Interviewer: The target is a T9SS type A sorting domain-containing protein from Bacteroidales: MKHILLTSALSLIALLSSASTTGVPESGWESVKSDVQDTRMVVKEPEIEIRTAPLLIVVSTSQQVRIKIFSILGRLVSDATLQPGTSRLSLDSHGVYIVKAGTLTCKVAI

The starting binder is an antibody Fv, numbered sequentially along each chain: VH: EVQLVESGGGLMRPGGSLKLSCAASGFDFDDYGLSWVRQTPEKRLEWVAYINLLGDETYYADTEKGRFTISRDNAKNTLYLQLSSLKIEDTAMYYCVRLTIRDPYEMYWGQGTSVTVSS VL: DIKMTQSPSSMYASLGERVTFTCKASQDISKYVSWFQQRPGKSPKTLIYRASNLQDGVPSRFSGSGSGQDYSLTISSLEYEDMGVYFCLQDYSIPLTFGGGTKLELK

Predicted structure:
Amino acid sequence: MKHILLTSALSLIALLSSASTTGVPESGWESVKSDVQDTRMVVKEPEIEIRTAPLLIVVSTSQQVRIKIFSILGRLVSDATLQPGTSRLSLDSHGVYIVKAGTLTCKVAI
Amino acid sequence: EVQLVESGGGLMRPGGSLKLSCAASGFDFDDYGLSWVRQTPEKRLEWVAYINLLGDETYYADTEKGRFTISRDNAKNTLYLQLSSLKIEDTAMYYCVRLTIRDPYEMYWGQGTSVTVSS
Amino acid sequence: DIKMTQSPSSMYASLGERVTFTCKASQDISKYVSWFQQRPGKSPKTLIYRASNLQDGVPSRFSGSGSGQDYSLTISSLEYEDMGVYFCLQDYSIPLTFGGGTKLELK
Repeated sequence: MKHILLTSALSLIALLSSASTTGVPESGWESVKSDVQDTRMVVKEPEIEIRTAPLLIVVSTSQQVRIKIFSILGRLVSDATLQPGTSRLSLDSHGVYIVKAGTLTCKVAI
Repeated sequence: EVQLVESGGGLMRPGGSLKLSCAASGFDFDDYGLSWVRQTPEKRLEWVAYINLLGDETYYADTEKGRFTISRDNAKNTLYLQLSSLKIEDTAMYYCVRLTIRDPYEMYWGQGTSVTVSS
Repeated sequence: DIKMTQSPSSMYASLGERVTFTCKASQDISKYVSWFQQRPGKSPKTLIYRASNLQDGVPSRFSGSGSGQDYSLTISSLEYEDMGVYFCLQDYSIPLTFGGGTKLELK
């Protein structure tokens, strides 16, 4: 509950972290400017590419897209809206994950 | 509002088969793993089976010993439980539950459908 | 299999009392515990998920706490509609297992 930090104290100077919490997952995605090396292509579509590396999912999109990542058992790992460009998500466990990006659903091994 | 509505229960003889259904609404069905849970006449709650959001990973309690099959049809927002080789000890109220393993999500129960197995 | 032990099997309390239910797991379950209420003749209803998160629509007099193997559900001030049976569940590992329940009766 961080309402007081946001309310009438909407000071532009106090725009500090919203750290991820346990429970409902925060984003964790990072925008990247450079090509991410040593990745394997999993999805190549006109508007979206999904690539992987050990413990890493990389998404390049031309449009705003909502992306959800689930463990193979169905635990939600990430729920985020990505802006056009390339973004990466680091994961803390190897395994198979389910990726939903818009209407696209795929599995990725990391 | 999340709703889960079970159907297909009834009175059966031992050795019979029955297919339970659970119609879901009020949430994005294909984003959730789902469970069947039963409540015995002694009021004990027993987890029966789990299926992940895609339907390609399934898990079962040892008590049914391969007699039950959980499945889902994401196009119809429906969860199923096929009961086979029914035993008297399968007598219970069967609940559809939005219950995913290691899950931060809110959990929801249906109203239940009754299965009675007697000779 | 992870055993979930609830004790006592029943308890009596008066309206307005603070009531605490306990549930002990046979191993550390990392707060993967949920609490359910079953009123007479009704299906179970979720009160708490992931040890301490209040399910939407549940009165704020309910709260959950605990870690490791030891978990609690508390009703801060008992109301008449709180009579029923309370169950815990672990969803840390398969098979998922419930506690035996604690019946709450009016004194």

How does it sit?

Designer: Every structure and outcome here is computed, and nothing is measured. The heavy chain meets a target loop running from I72 to L76 and the strands beside it. Heavy Y50 and N52 hydrogen-bond to the loop's backbone, while heavy L53 and L54 cover target I98. Heavy D30, D31 and D56 form salt bridges with the target's lysines: K68, K100 and K107. The starting design is our first baseline.

Interviewer: What does heavy D31F+N52Y do?

Designer: The predicted effect is strongly negative. Heavy D31 pairs with target K68 and K100, and heavy N52 bonds to the backbone of target I72. Aromatic rings probably cannot fill these compact polar roles, though the mutant has no reliable pose to inspect.

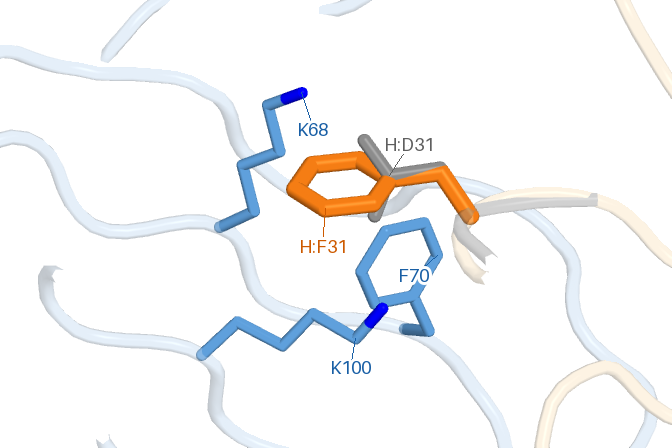
Heavy D31F near target K68, F70 and K100, overlaid on the earlier pose, with the old side chain gray, the new one orange and the target blue. The close-ups each come from a single predicted structure, whose polar contacts are dashed; the text follows the consensus of the predictions, so the two can differ.

Interviewer: And heavy L54K+T100Y+P104L?

Designer: It has a large negative predicted effect, and its placement is uncertain. Heavy L54 lies against target I98 and K107, where a lysine might be repelled. Heavy T100 sits against target G74, where tyrosine may not fit. Heavy P104 only grazes the target.

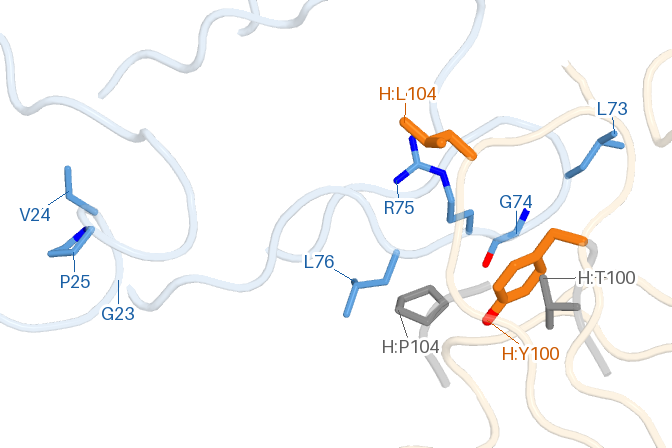
Heavy T100Y+P104L near target G23 and L73 to L76.

Interviewer: What about heavy Y59N + light R50H?

Designer: The predicted effect is negative. Heavy Y59 rests against target L73, which the shorter, polar asparagine hardly reaches. Light H50 also gives up the arginine's faint contact with target G23. Lost cover over the greasy leucine seems the likelier cause.

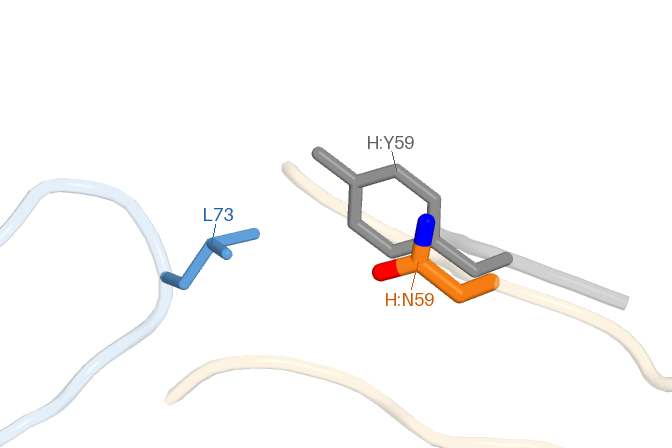
Heavy Y59N beside target L73.

Interviewer: How does heavy T100V+I101F + light D91Y fare?

Designer: Its predicted effect is positive, so it becomes the baseline. Heavy V100 keeps threonine's shape and its contact with target G74, minus the hydroxyl. Heavy F101 settles against target L73, which isoleucine only brushes. Light position 91 has no lasting target contact either way, and heavy L54 loses touch with target K107. A more nonpolar surface around the loop may help, but no replacement is tested alone.

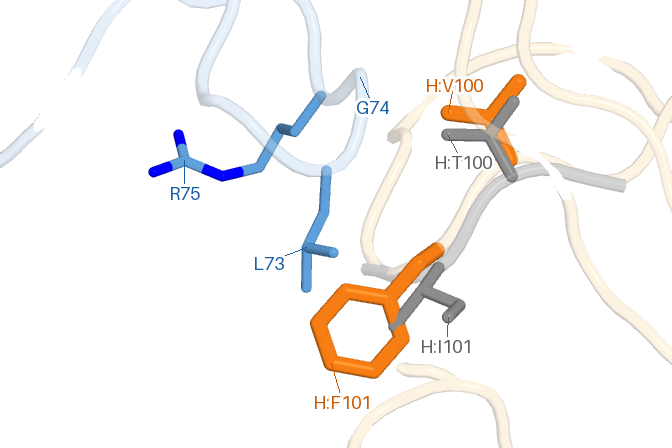
Heavy T100V+I101F beside target L73, G74 and R75.

Interviewer: What happens with heavy Y59F+R102K+Y105L?

Designer: The predicted effect is neutral, and the baseline stays. Heavy F59 still covers target L73, suggesting that the ring matters more than the hydroxyl. Heavy K102 skims target R75 as arginine does. Heavy L105 drops tyrosine's contact with target L76 at no evident net cost.

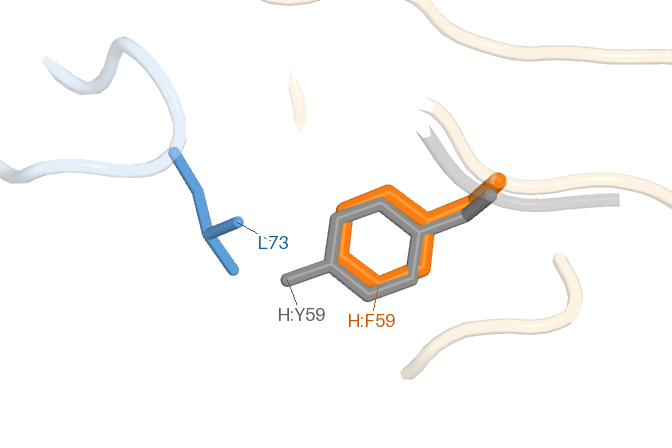
Heavy Y59F beside target L73.

Interviewer: And heavy D30W+L54F?

Designer: This pair has a strongly negative predicted effect, with no dependable pose. Tryptophan removes the charge that heavy D30 offers target K100, and phenylalanine enlarges the side chain against target I98. Crowding along the strands is plausible, from either replacement or both.

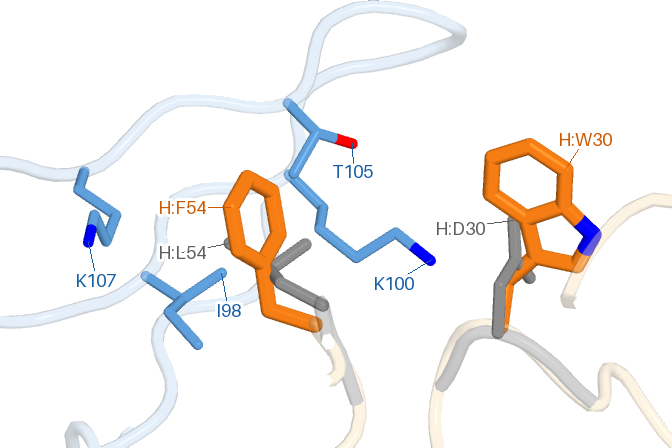
Heavy D30W+L54F near target I98, K100, T105 and K107.

Interviewer: What of heavy Y59I+V100S+R102D?

Designer: The predicted effect is sharply negative. Heavy I59 scarcely reaches target L73, and heavy S100 loses valine's contact with target G74. Heavy D102, like the arginine, meets the loop only lightly and forms no salt bridge with target R75. The binder shifts, and heavy L54 regains target K107, but that apparently cannot offset thinner packing around the loop.

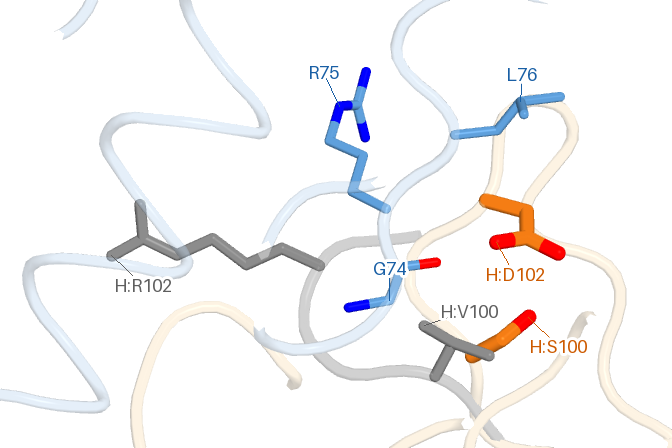
Heavy V100S+R102D near target G74, R75 and L76, with the old binder overlaid on the new pose.

Interviewer: How about heavy Y50F+L54S?

Designer: Here the predicted effect is large and negative. Heavy F50 lies against target L73 but lacks the hydroxyl that bonds to its backbone. Heavy S54 is small and polar, and leaves target I98 mostly uncovered. A hydrogen bond and a hydrophobic contact go together, so their costs cannot be separated.

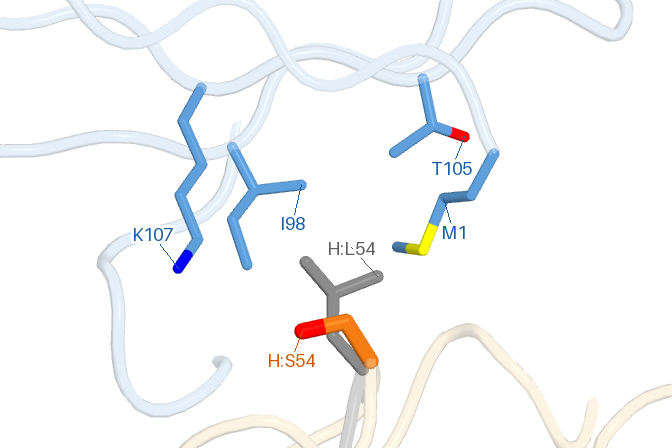
Heavy L54S near target I98, T105 and K107.

Interviewer: What does heavy N52R + light I94L give?

Designer: A strongly negative predicted effect, and no trustworthy pose. Heavy N52 fits against target L73 while bonding to the backbone of I72. Arginine is much longer and brings positive charge to an already basic surface. I suspect it more than the mild replacement at light I94, which only grazes target L73.

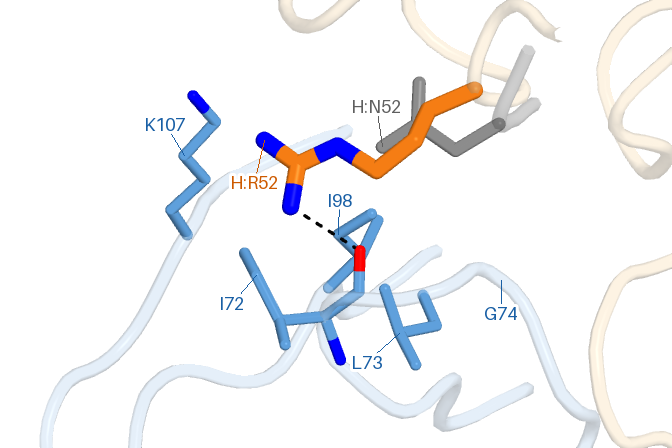
Heavy N52R near target I72, L73, G74, I98 and K107.

Interviewer: And heavy R102T+Y105W?

Designer: The predicted effect comes out negative. Heavy T102 nestles against target R75 and L76, where arginine only skims R75, while heavy W105 loses target L76. The pose moves and heavy L54 picks up target K107. These contacts offer no clear explanation, since the leucine at heavy 105 loses L76 too, in a neutral mutant.

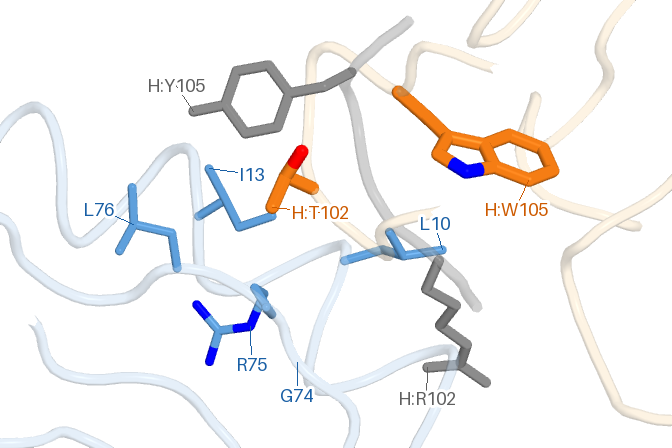
Heavy R102T+Y105W near target G74, R75 and L76, with the old binder overlaid on the new pose.

Interviewer: What about heavy L99V+P104D?

Designer: The predicted effect is positive, and this mutant takes over as the baseline. Neither position holds a steady target contact, before or after. Elsewhere, heavy L54 gains contact with target T105, and light I94 with target L73. The replacements may act indirectly by reshaping the heavy CDR3 loop.

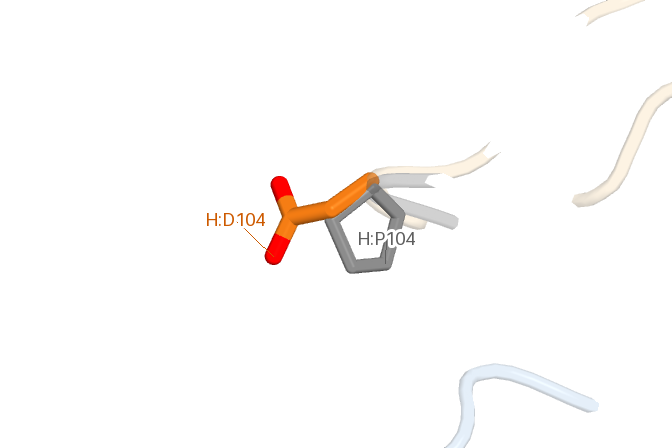
Heavy P104D, with no target residue close enough to be drawn.

Interviewer: How does heavy D56Q+V100H do?

Designer: Its predicted effect is strongly negative. Heavy Q56 trades the salt bridge with target K107 for a hydrogen bond. Heavy H100 swaps valine's snug contact with target G74 for a bond to its backbone. Both still reach the target, but the charge pair or the compact fit may be worth more than the new bonds.

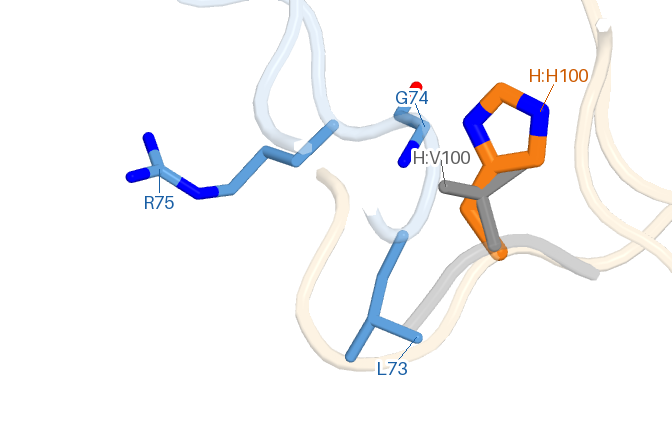
Heavy V100H beside target L73, G74 and R75.

Interviewer: And heavy N52T+L54F+V100M?

Designer: The predicted effect is negative by a wide margin. Heavy T52 touches target I72 but loses asparagine's backbone bond. Heavy F54 adds target C106 to leucine's contacts, and heavy M100 leaves target G74 for L73 and R75. The pose shifts, so the new contacts may reflect bulky side chains displacing the binder.

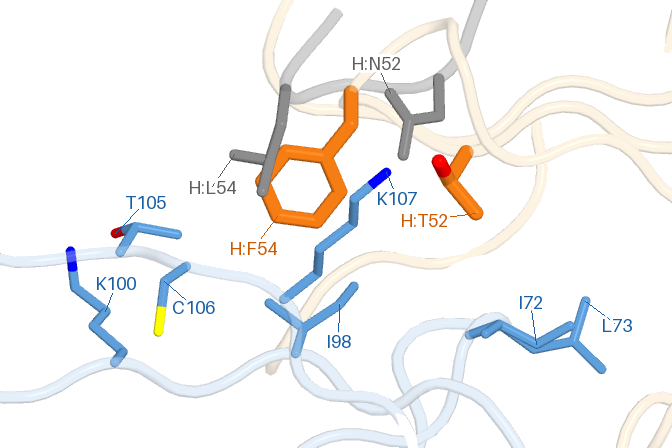
Heavy N52T+L54F near target I72, L73, I98, T105, C106 and K107.

Interviewer: What comes of heavy Y105S+M107H?

Designer: A positive predicted effect, which makes it the baseline. Heavy S105 gives up tyrosine's contact with target L76, and heavy position 107 stays off the target. However, heavy D103 now hydrogen-bonds to the backbone of target L76, and heavy Y50 closes against target L73. The smaller serine may let heavy D103 approach, though the histidine could also contribute.

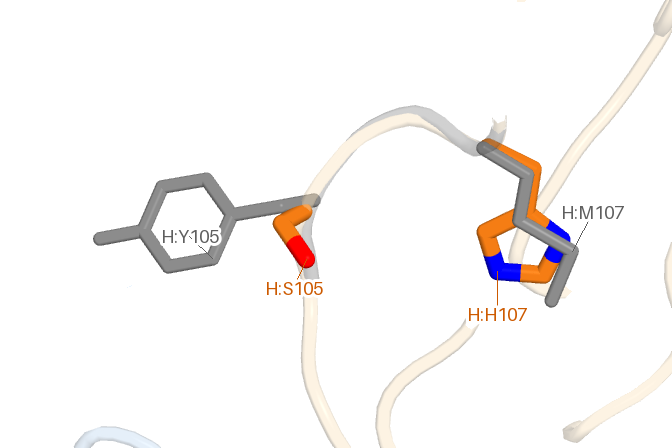
Heavy Y105S+M107H, with the old binder overlaid on the new pose and no target residue close enough to be drawn.

Interviewer: What about heavy E57V + light Y32T?

Designer: The predicted effect is essentially nil, so the baseline holds. Heavy V57 leans on target I72 as glutamate does, suggesting that this contact needs carbon surface more than charge. Light position 32 has no consistent target contact in either form.

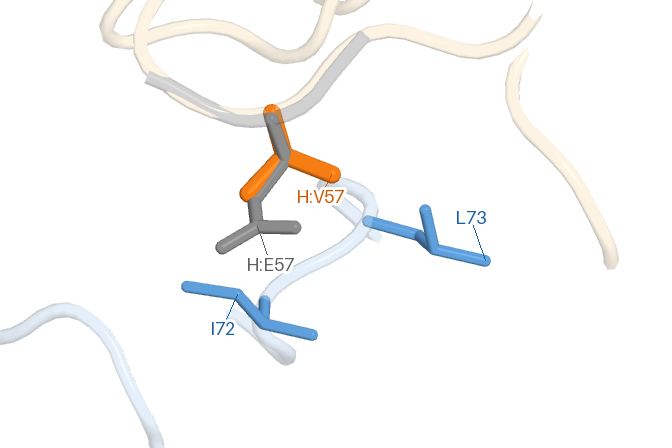
Heavy E57V beside target I72 and L73.

Interviewer: And heavy D30N + light S30V?

Designer: The predicted effect is neutral, and the baseline is kept. Heavy N30 loses the salt bridge with target K100 but retains the hydrogen bond made through its backbone. Light position 30 stays away from the target. The charge at heavy 30 looks dispensable, perhaps because heavy D31 also pairs with that lysine.

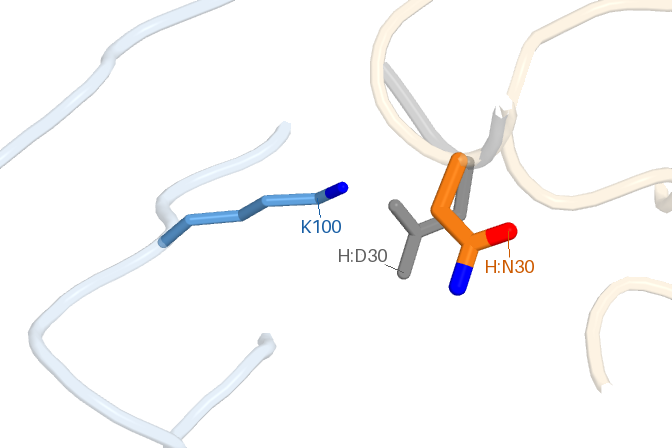
Heavy D30N beside target K100.

Interviewer: Which design is best overall?

Designer: The one carrying heavy L99V+T100V+I101F+P104D+Y105S+M107H + light D91Y. Its predicted gain over the start is large, and its interface is modelled with confidence: VH: EVQLVESGGGLMRPGGSLKLSCAASGFDFDDYGLSWVRQTPEKRLEWVAYINLLGDETYYADTEKGRFTISRDNAKNTLYLQLSSLKIEDTAMYYCVRVVFRDDSEHYWGQGTSVTVSS VL: DIKMTQSPSSMYASLGERVTFTCKASQDISKYVSWFQQRPGKSPKTLIYRASNLQDGVPSRFSGSGSGQDYSLTISSLEYEDMGVYFCLQYYSIPLTFGGGTKLELK

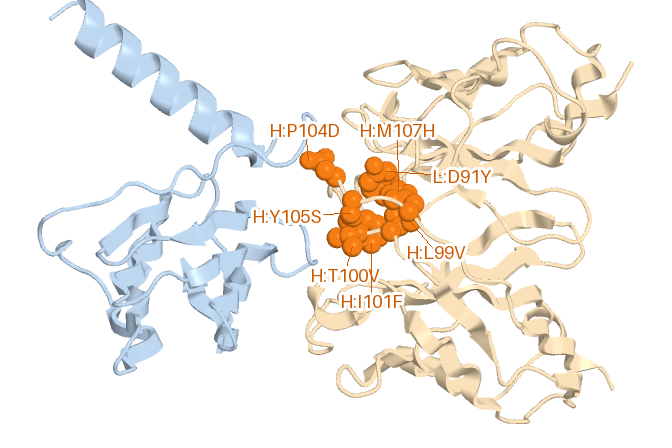
The final complex, with the target pale blue, the binder pale orange and side chains that differ from the start as orange spheres.

Interviewer: What does this target want from a binder?

Designer: The predictions favor a close nonpolar fit around its loop, secured by backbone hydrogen bonds. That means tyrosine at heavy 50 and asparagine at heavy 52 for the bonds, an aromatic ring at heavy 59 over target L73, and compact valine at heavy 100 against target G74. Heavy D103 adds a bond to target L76, in a design with a small residue at heavy 105.

Along the strands, they favor leucines at heavy 53 and 54 over target I98, and aspartates at heavy 31 and 56 facing the lysines. Heavy 30 tolerates asparagine, and heavy 57 valine.

They disfavor bulky replacements at heavy 30, 31, 52, 54 and 100, extra positive charge near the target's lysines, and small polar residues in place of hydrophobic cover. Since every mutant combines replacements, these preferences remain inferences.